Scientist: What surface does this nanobody cover on the SPOR domain-containing protein from Wilnyevirus?

The target sequence is MASQYLKVVTSGKYYADSFFEYFYTFETTNPANTWVAAGVKSSVNYVVSPNFSTQDEAERYLEKLLK

The starting binder is QVQLVESGGGLVQAGGSLRLSCAASGRTSSLYSMGWFRQAQGKEREFVATILLINGYPYYTNSVKGRFTISRDDATNTVYLQMNSLKPEDTAIYYCAASSSRIFSGKYDASKYDYWGQGTQVTVSS

Backbone model:
């Protein structure tokens, strides 16, 4: 299967999923009470999802995005 | 190829505290997350907490937020679960679990975890 390309929200640029070392979800601090999914490269978060109001939504988005 | 060993379980009165430890050995460099599930008698195994090993980001089930703290010791490949303000409802076998997946999704889903410990009993008396 070819690599999937992901749009990074913060830059608007596309990266192959293989660029990232790992993916996780986290609660943002601004705005508060929101969750995002990110790929990480060299300790830098690259947000690949919209903002969600729950952690479960962000995790489901990440699961669907990469499968 | 990864072994997980829990310790720290026991009998404690409601309102008390316990600290669980889980030591990982073997091919630990392949692990991305470690955490805890628990299983009460007659119930399904449920998610408690997990922590990403590379960045220390923690996740908790709602019923333990503010009472339990998961932490890691990078030097020893050990994670801890500090359990405060314990309730009889926290009584269960606590299992350490670990995942080698670089994609952290579905943390509550036991099938996403590749390695499991033997479990340690926590009993909270009223």
């Amino acid at each position: 299967m070819a690599s999937q390309y992901l749009k990074v929200v913060t830059s608007g640029k596309y990266y192959a999923d293989s660029f990232f070392e790992y993916f996780y979800t986290f609660e943002t601090t601004n705005p508060a009470n929101t969750w995002v999914a990110a790929g990480v490269k060299s300790s830098v978060n690259y947000v690949v999802s919209p903002n969600f109001s729950t952690q479960d939504e962000a995790e489901r988005y990440l699961e669907k995005l990469l499968k | 190829q990864v072994q997980l060993v829990e310790s720290g379980g026991g009998l404690v009165q409601a309102g008390g505290s316990l600290r669980l430890s889980c030591a990982a050995s073997g091919r630990t460099s392949s692990l991305y997350s470690m955490g805890w599930f628990r299983q009460a008698q007659g119930k399904e195994r449920e998610f408690v907490a997990t922590i990403l090993l590379i960045n220390g980001y923690p996740y908790y089930t709602n019923s333990v937020k503010g009472r339990f703290t998961i932490s890691r010791d990078d030097a020893t490949n050990t994670v801890y679960l500090q359990m405060n303000s314990l309730k009889p409802e926290d009584t269960a076998i606590y299992y350490c679990a670990a995942s080698s997946s670089r994609i952290f999704s579905g943390k509550y889903d036991a099938s996403k975890y590749d390695y499991w410990g033997q479990g340690t009993q926590v009993t909270v008396s009223s």

Colleague: It covers a strand rich in aromatics, including Y22, F23 and Y24, and a helical face bearing E59, L62, E63 and L66. The binder's CDR1 and CDR2 mainly meet the strand, while CDR3 reaches both. Numbering runs sequentially along each chain. All structures and binding effects here are computed, with no experimental test.

Scientist: With the starting design as the reference, does the binder mutation Y57->F improve, impair or maintain binding?

Colleague: It likely impairs it. In CDR2, Y57 rests against target Y24 and F26 and hydrogen-bonds to the E27 backbone. Phenylalanine keeps the packing but lacks the hydroxyl, so the missing bond probably explains the loss.

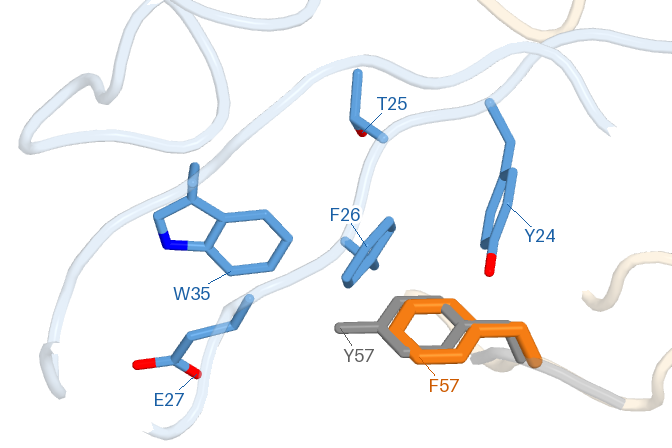
Binder Y57->F near target Y24, F26 and E27, with the old side chain gray, the new one orange and target residues blue. Here and below, any dashes link polar atoms that lie close in one sampled model; the discussion ignores those that don't recur across predictions.

Scientist: Is binding better after L52->E, Y59->D and I103->L?

Colleague: No, it is predicted to be far worse, with no reliable pose. In the reference, L52 touches target Y24, Y59 bonds to the T25 backbone and leans on Q55, and I103 lies against F23, L62 and L66. Adding acids at packing sites may be costly, but the mutations cannot be judged separately.

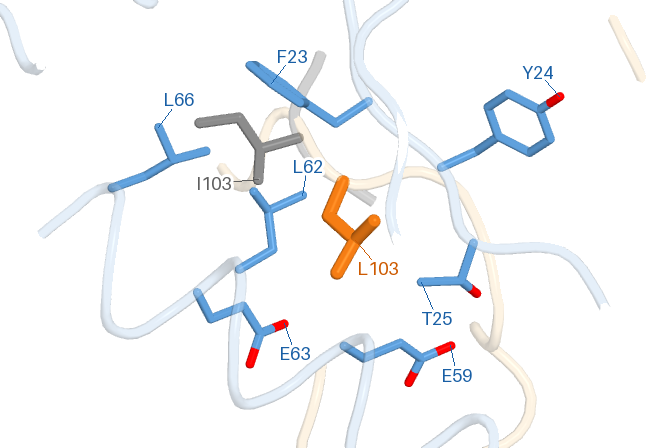
Binder I103->L near target F23, L62 and L66.

Scientist: How would you categorise I54->G?

Colleague: As affinity-enhancing, by prediction. I54 in CDR2 packs against target Y22, which glycine hardly reaches. However, binder N55 gains a hydrogen bond to Y24, and S105 gains one to E63 while leaving L62. Glycine may let the loop settle more favourably. This variant becomes the reference.

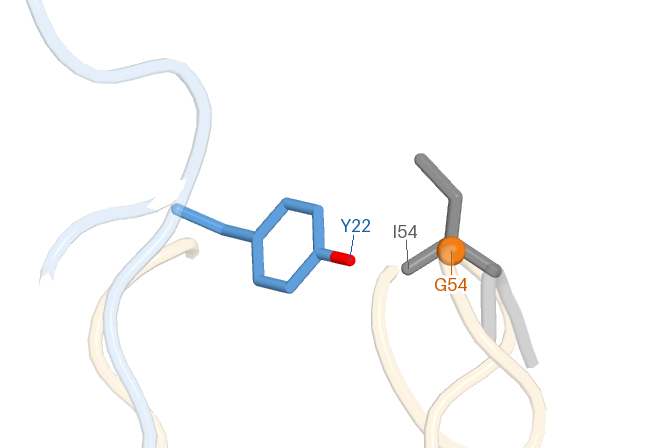
Binder I54->G beside target Y22.

Scientist: Characterise the effect of Y57->T, F104->M and S105->R.

Colleague: Very unfavourable in the model, which finds no dependable arrangement. Threonine is probably too short to replace Y57's bond to target E27. The variant also swaps the F104 ring resting on Y24 for a flexible chain, and puts a long cation where S105 bonds to E63. Any of these could contribute.

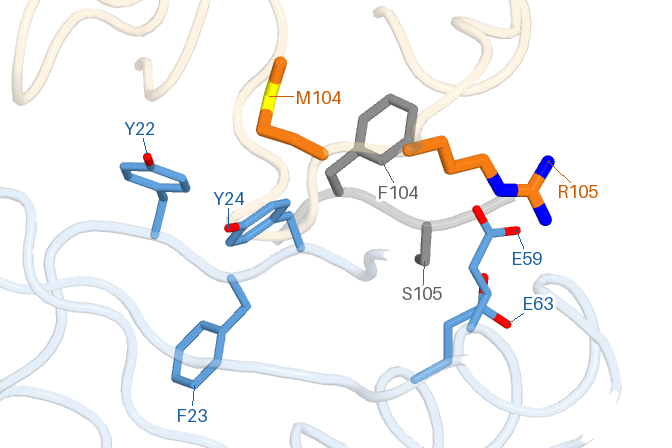
Binder F104->M and S105->R near target F23, Y24, E59 and E63.

Scientist: Does combining Y57->T, R102->K and I103->Y gain affinity?

Colleague: No, predicted affinity falls sharply and the binder's placement is uncertain. In the reference, R102 of CDR3 bonds to the target F20 backbone, lies against Y22 and pairs backbones with F23. Lysine keeps the charge but lacks arginine's flat bonding group. With the Y57 ring also gone and position 103 enlarged, the cause stays unresolved.

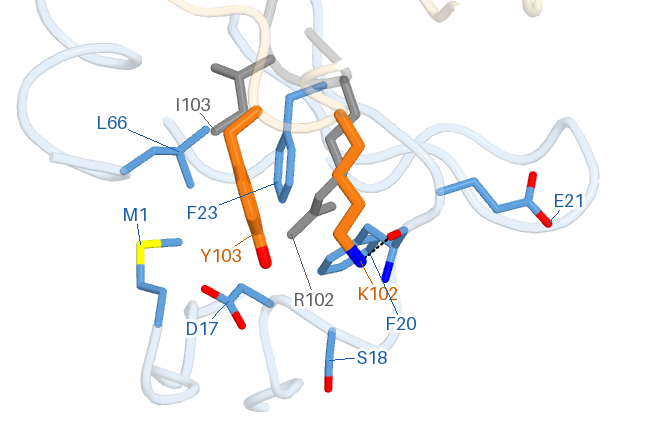
Binder R102->K and I103->Y near target F20, F23 and L66.

Scientist: Suppose L52->I, F104->I and S105->I were present. Would this be a poorer binder?

Colleague: No, a better one is expected. I52 and I104 each contact target Y22 as well as Y24, where their predecessors packed only on Y24, and the backbone bond from 104 to F23 survives. I105 trades serine's bond to E63 for packing along E59, L62 and E63. Broader nonpolar contact seems to outweigh that loss, along with binder K107's lost contact with Q55 and K112's lost salt bridge to E63. The credit is shared, and all three carry forward.

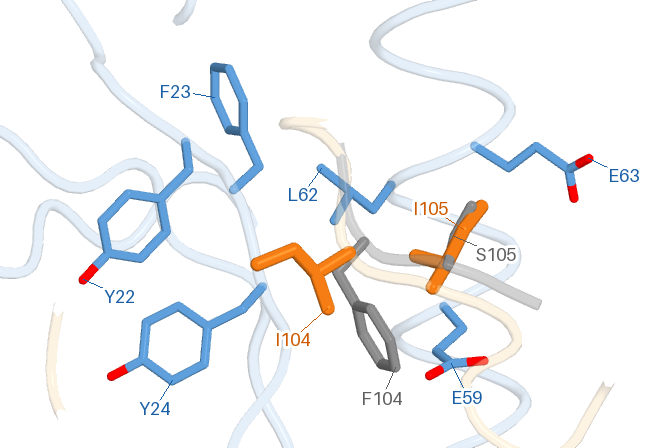
Binder F104->I and S105->I near target Y22, Y24, E59, L62 and E63.

Scientist: Estimate the effect of I52->Y, I105->R and K107->T.

Colleague: They likely impair binding severely, and no trustworthy pose emerges. Tyrosine may crowd the space I52 fills by target Y22 and Y24, while arginine brings charge to I105's site by L62. Threonine cannot make K107's salt bridge to E59. Which change matters is unclear.

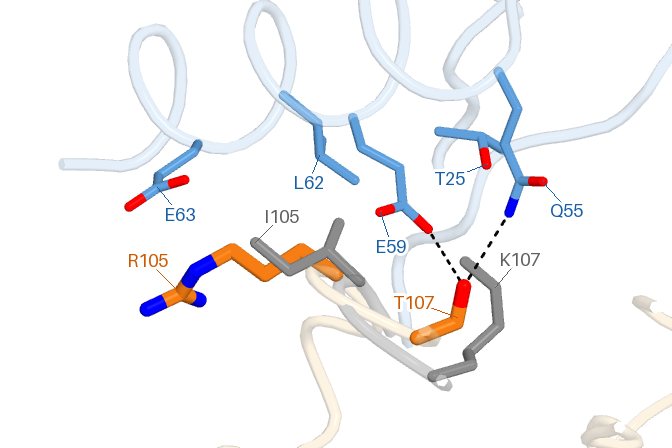
Binder I105->R and K107->T near target Q55, E59, L62 and E63.

Scientist: Is binding better after I52->F, Y57->F and R102->W, or not?

Colleague: Not better. It is modelled as far worse, in a different pose. F52 keeps target Y22 but loses Y24, and F57 leaves Y24, F26 and E27 to graze Y22. W102 abandons arginine's backbone bonds, instead bonding to D17 and packing against D17, F23 and L66. These new contacts apparently cannot replace the original grip on the strand.

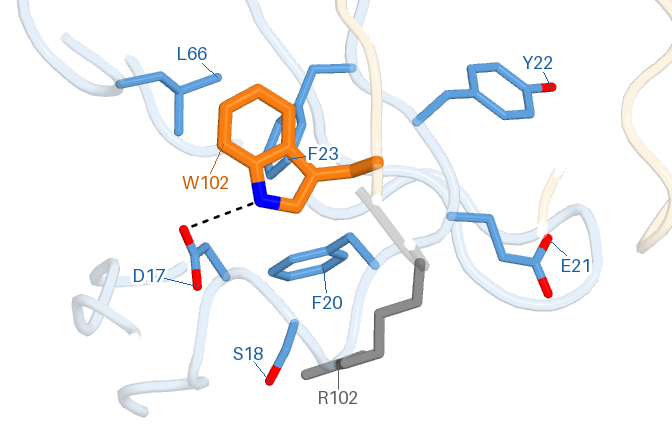
Binder R102->W near target D17, F20, F23 and L66, with the old binder laid onto the new pose.

Scientist: Categorise Y57->D, G106->V and Y108->F.

Colleague: Strongly affinity-reducing, as computed. D57 loses target F26 and E27 and only brushes Y24, while binder N55 lets go of Y22. V106 keeps glycine's backbone bond to E59, and position 108 remains marginal. Binder Y59, K107 and K112 gain contacts with W35, E59 and E63 respectively. The damage seems centred on CDR2, though this variant does not isolate Y57->D.

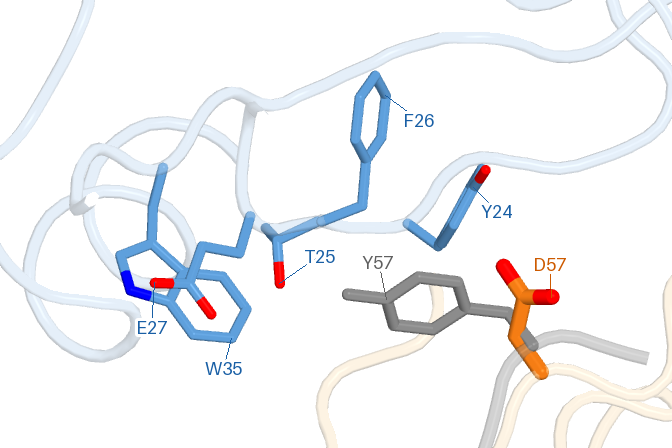
Binder Y57->D near target Y24, F26 and E27.

Scientist: What effect does R102->L have on binding?

Colleague: A very unfavourable one is predicted, with no credible pose. Leucine could supply nonpolar contact to target Y22, but its side chain cannot bond to the F20 backbone. As this mutation stands alone, it suggests that arginine's reach and polar tip help anchor CDR3.

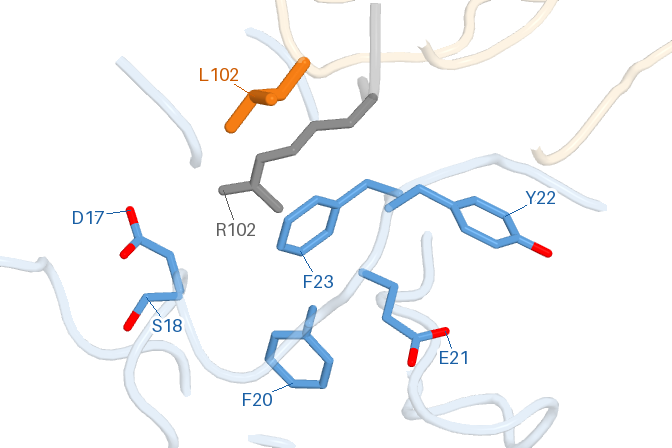
Binder R102->L near target F20, Y22 and F23.

Scientist: Do Y32->N, G54->Y and R102->L together gain affinity?

Colleague: No, they greatly reduce predicted affinity and leave the pose unsettled. Asparagine removes the CDR1 ring touching target Y22, and tyrosine adds bulk where G54 leaves room. R102->L is damaging enough alone that we learn little about the other two.

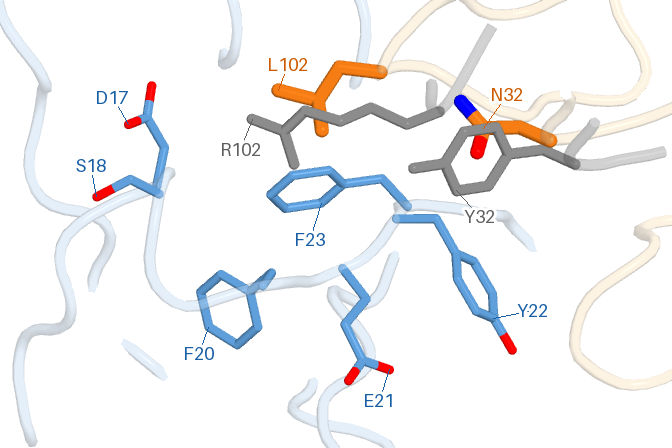
Binder R102->L and Y32->N near target F20, Y22 and F23.

Scientist: Would K107->S make it a poorer binder?

Colleague: No, a better one in the model, so it becomes the reference. K107 in CDR3 forms a salt bridge with target E59, whereas serine only skims Q55 and E59. The contacts do not explain the gain, but that bridge appears dispensable.

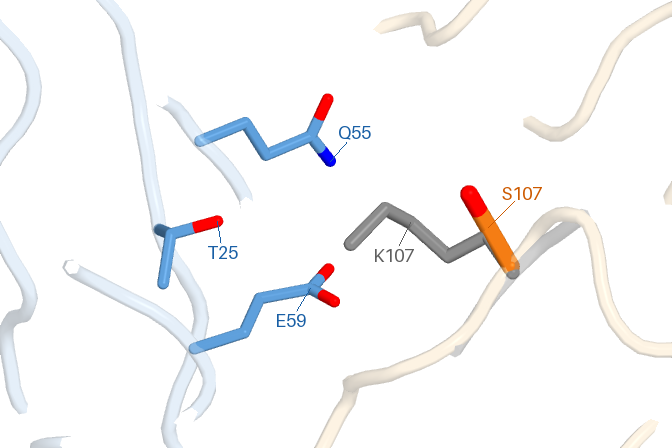
Binder K107->S near target Q55 and E59.

Scientist: Does I103->Y improve, impair or maintain binding?

Colleague: It likely impairs it. I103 now sits against target L62 and L66. Tyrosine keeps L66, reaches F23 and bonds to D17, and binder R102 gains a salt bridge to D17, but L62 is lost. A compact aliphatic side chain seems to suit this leucine patch better, despite the added polar contacts.

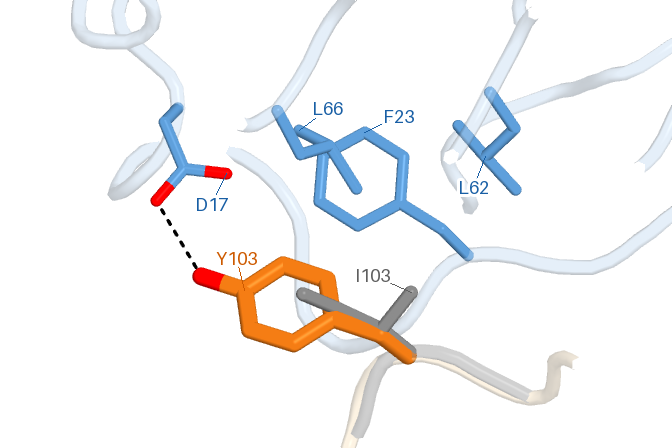
Binder I103->Y near target D17, F23, L62 and L66.

Scientist: Is binding better after N55->Y?

Colleague: No, it is expected to be worse. N55 in CDR2 grips target Y22 through backbone and side-chain hydrogen bonds and packing, and also bonds to Y24. Tyrosine instead lies against Y24 and N45 and bonds to N45. Giving up the small amide's network around Y22 is the probable cost.

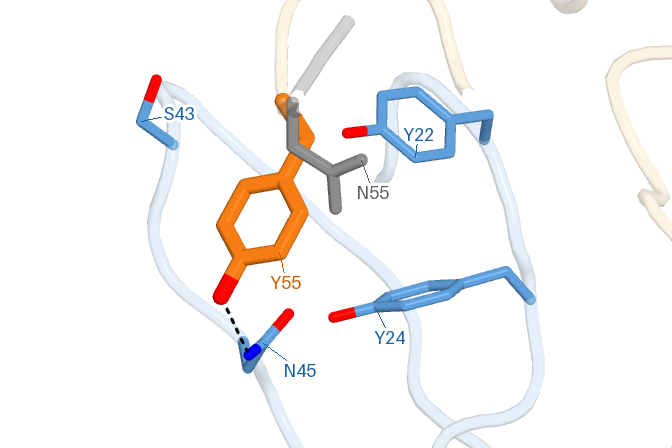
Binder N55->Y near target Y22, Y24 and N45.

Scientist: Where would you class I105->L?

Colleague: As affinity-reducing, by prediction. Leucine retains target E59 and E63 but misses L62. Binder N55 also loses its backbone bond to Y22 and I104 slips off Y24, although R102 gains a bond to the D17 backbone. The isomers are similarly nonpolar, so the branch position presumably matters for fit.

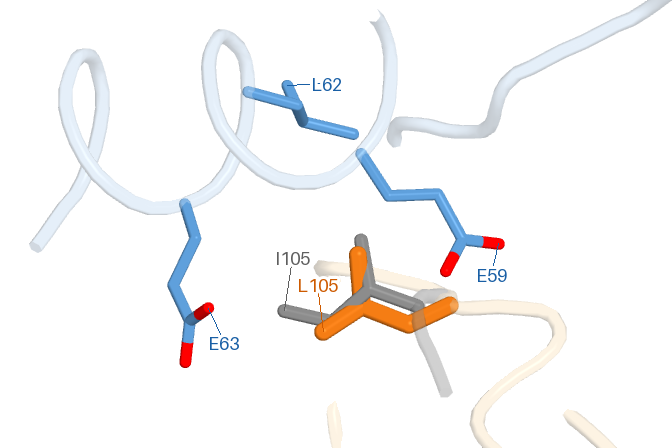
Binder I105->L near target E59, L62 and E63.

Scientist: Characterise I52->L, Y59->F and I104->M.

Colleague: Very unfavourable: modelled binding suffers greatly. L52 keeps target Y24 but loses Y22. F59 still touches Q55 but has no hydroxyl for the T25 backbone. M104 makes the same contacts as isoleucine. The lost packing and hydrogen bond may add up, but their shares are unknown.

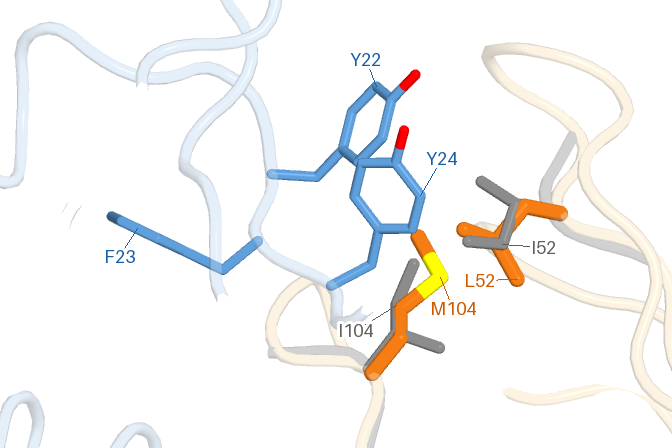
Binder I104->M and I52->L near target Y22, F23 and Y24.

Scientist: Is Y32->K a gain-of-affinity mutation?

Colleague: No, it lowers predicted affinity. The Y32 ring rests on target Y22, while lysine scarcely meets Y22 or E21 and forms no salt bridge. Binder R102 gains a bond to the D17 backbone, which seemingly does not repay the lost aromatic contact.

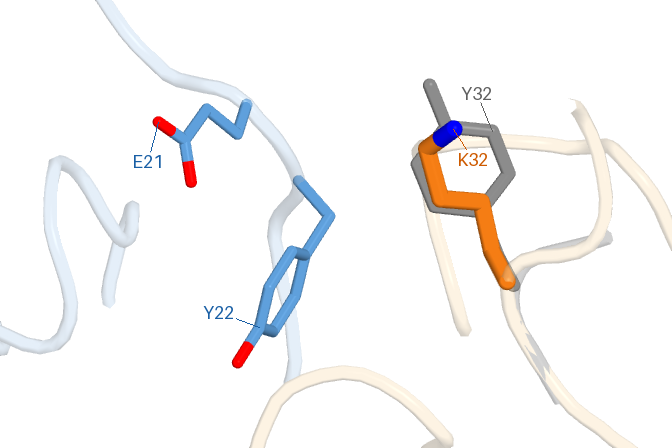
Binder Y32->K near target E21 and Y22.

Scientist: Which design is best overall?

Colleague: The one carrying L52->I, I54->G, F104->I, S105->I and K107->S. It is predicted to bind far better than the start, with a confidently modelled interface.

Its sequence is QVQLVESGGGLVQAGGSLRLSCAASGRTSSLYSMGWFRQAQGKEREFVATIILGNGYPYYTNSVKGRFTISRDDATNTVYLQMNSLKPEDTAIYYCAASSSRIIIGSYDASKYDYWGQGTQVTVSS

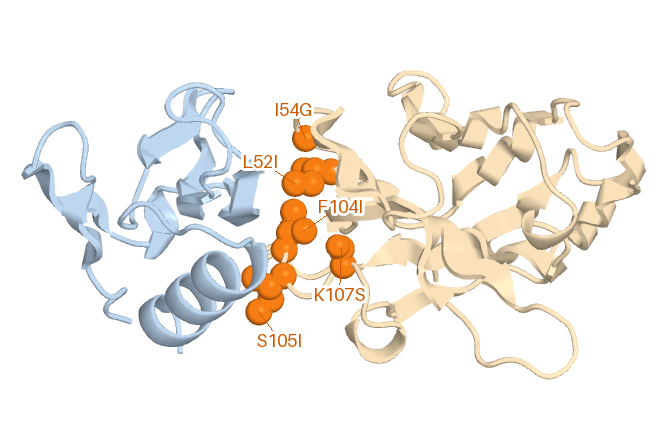
The final complex, with the target pale blue, the binder pale orange and side chains that differ from the start as orange spheres.

Scientist: So what does this target want from a binder?

Colleague: The predictions favor close packing around target Y22 and Y24, supplied by binder Y32, I52 and I104, with a small amide at 55 and glycine at 54. They also favor hydrogen bonds to the target's backbone: R102 to F20, Y57 to E27, Y59 to T25, and the backbones of 102 and 104 to F23. On the helix, isoleucines at 103 and 105 cover L62 and its neighbours, while the backbone at 106 bonds to E59. The case for I52, I104 and Y59 rests on combined mutations.

The predictions disfavor removing the hydroxyl at 57, replacing R102, putting tyrosine at 55 or 103, or using lysine at 32 or leucine at 105. Salt bridges to E59 and E63 appear optional, and serine at 107 is preferred to lysine.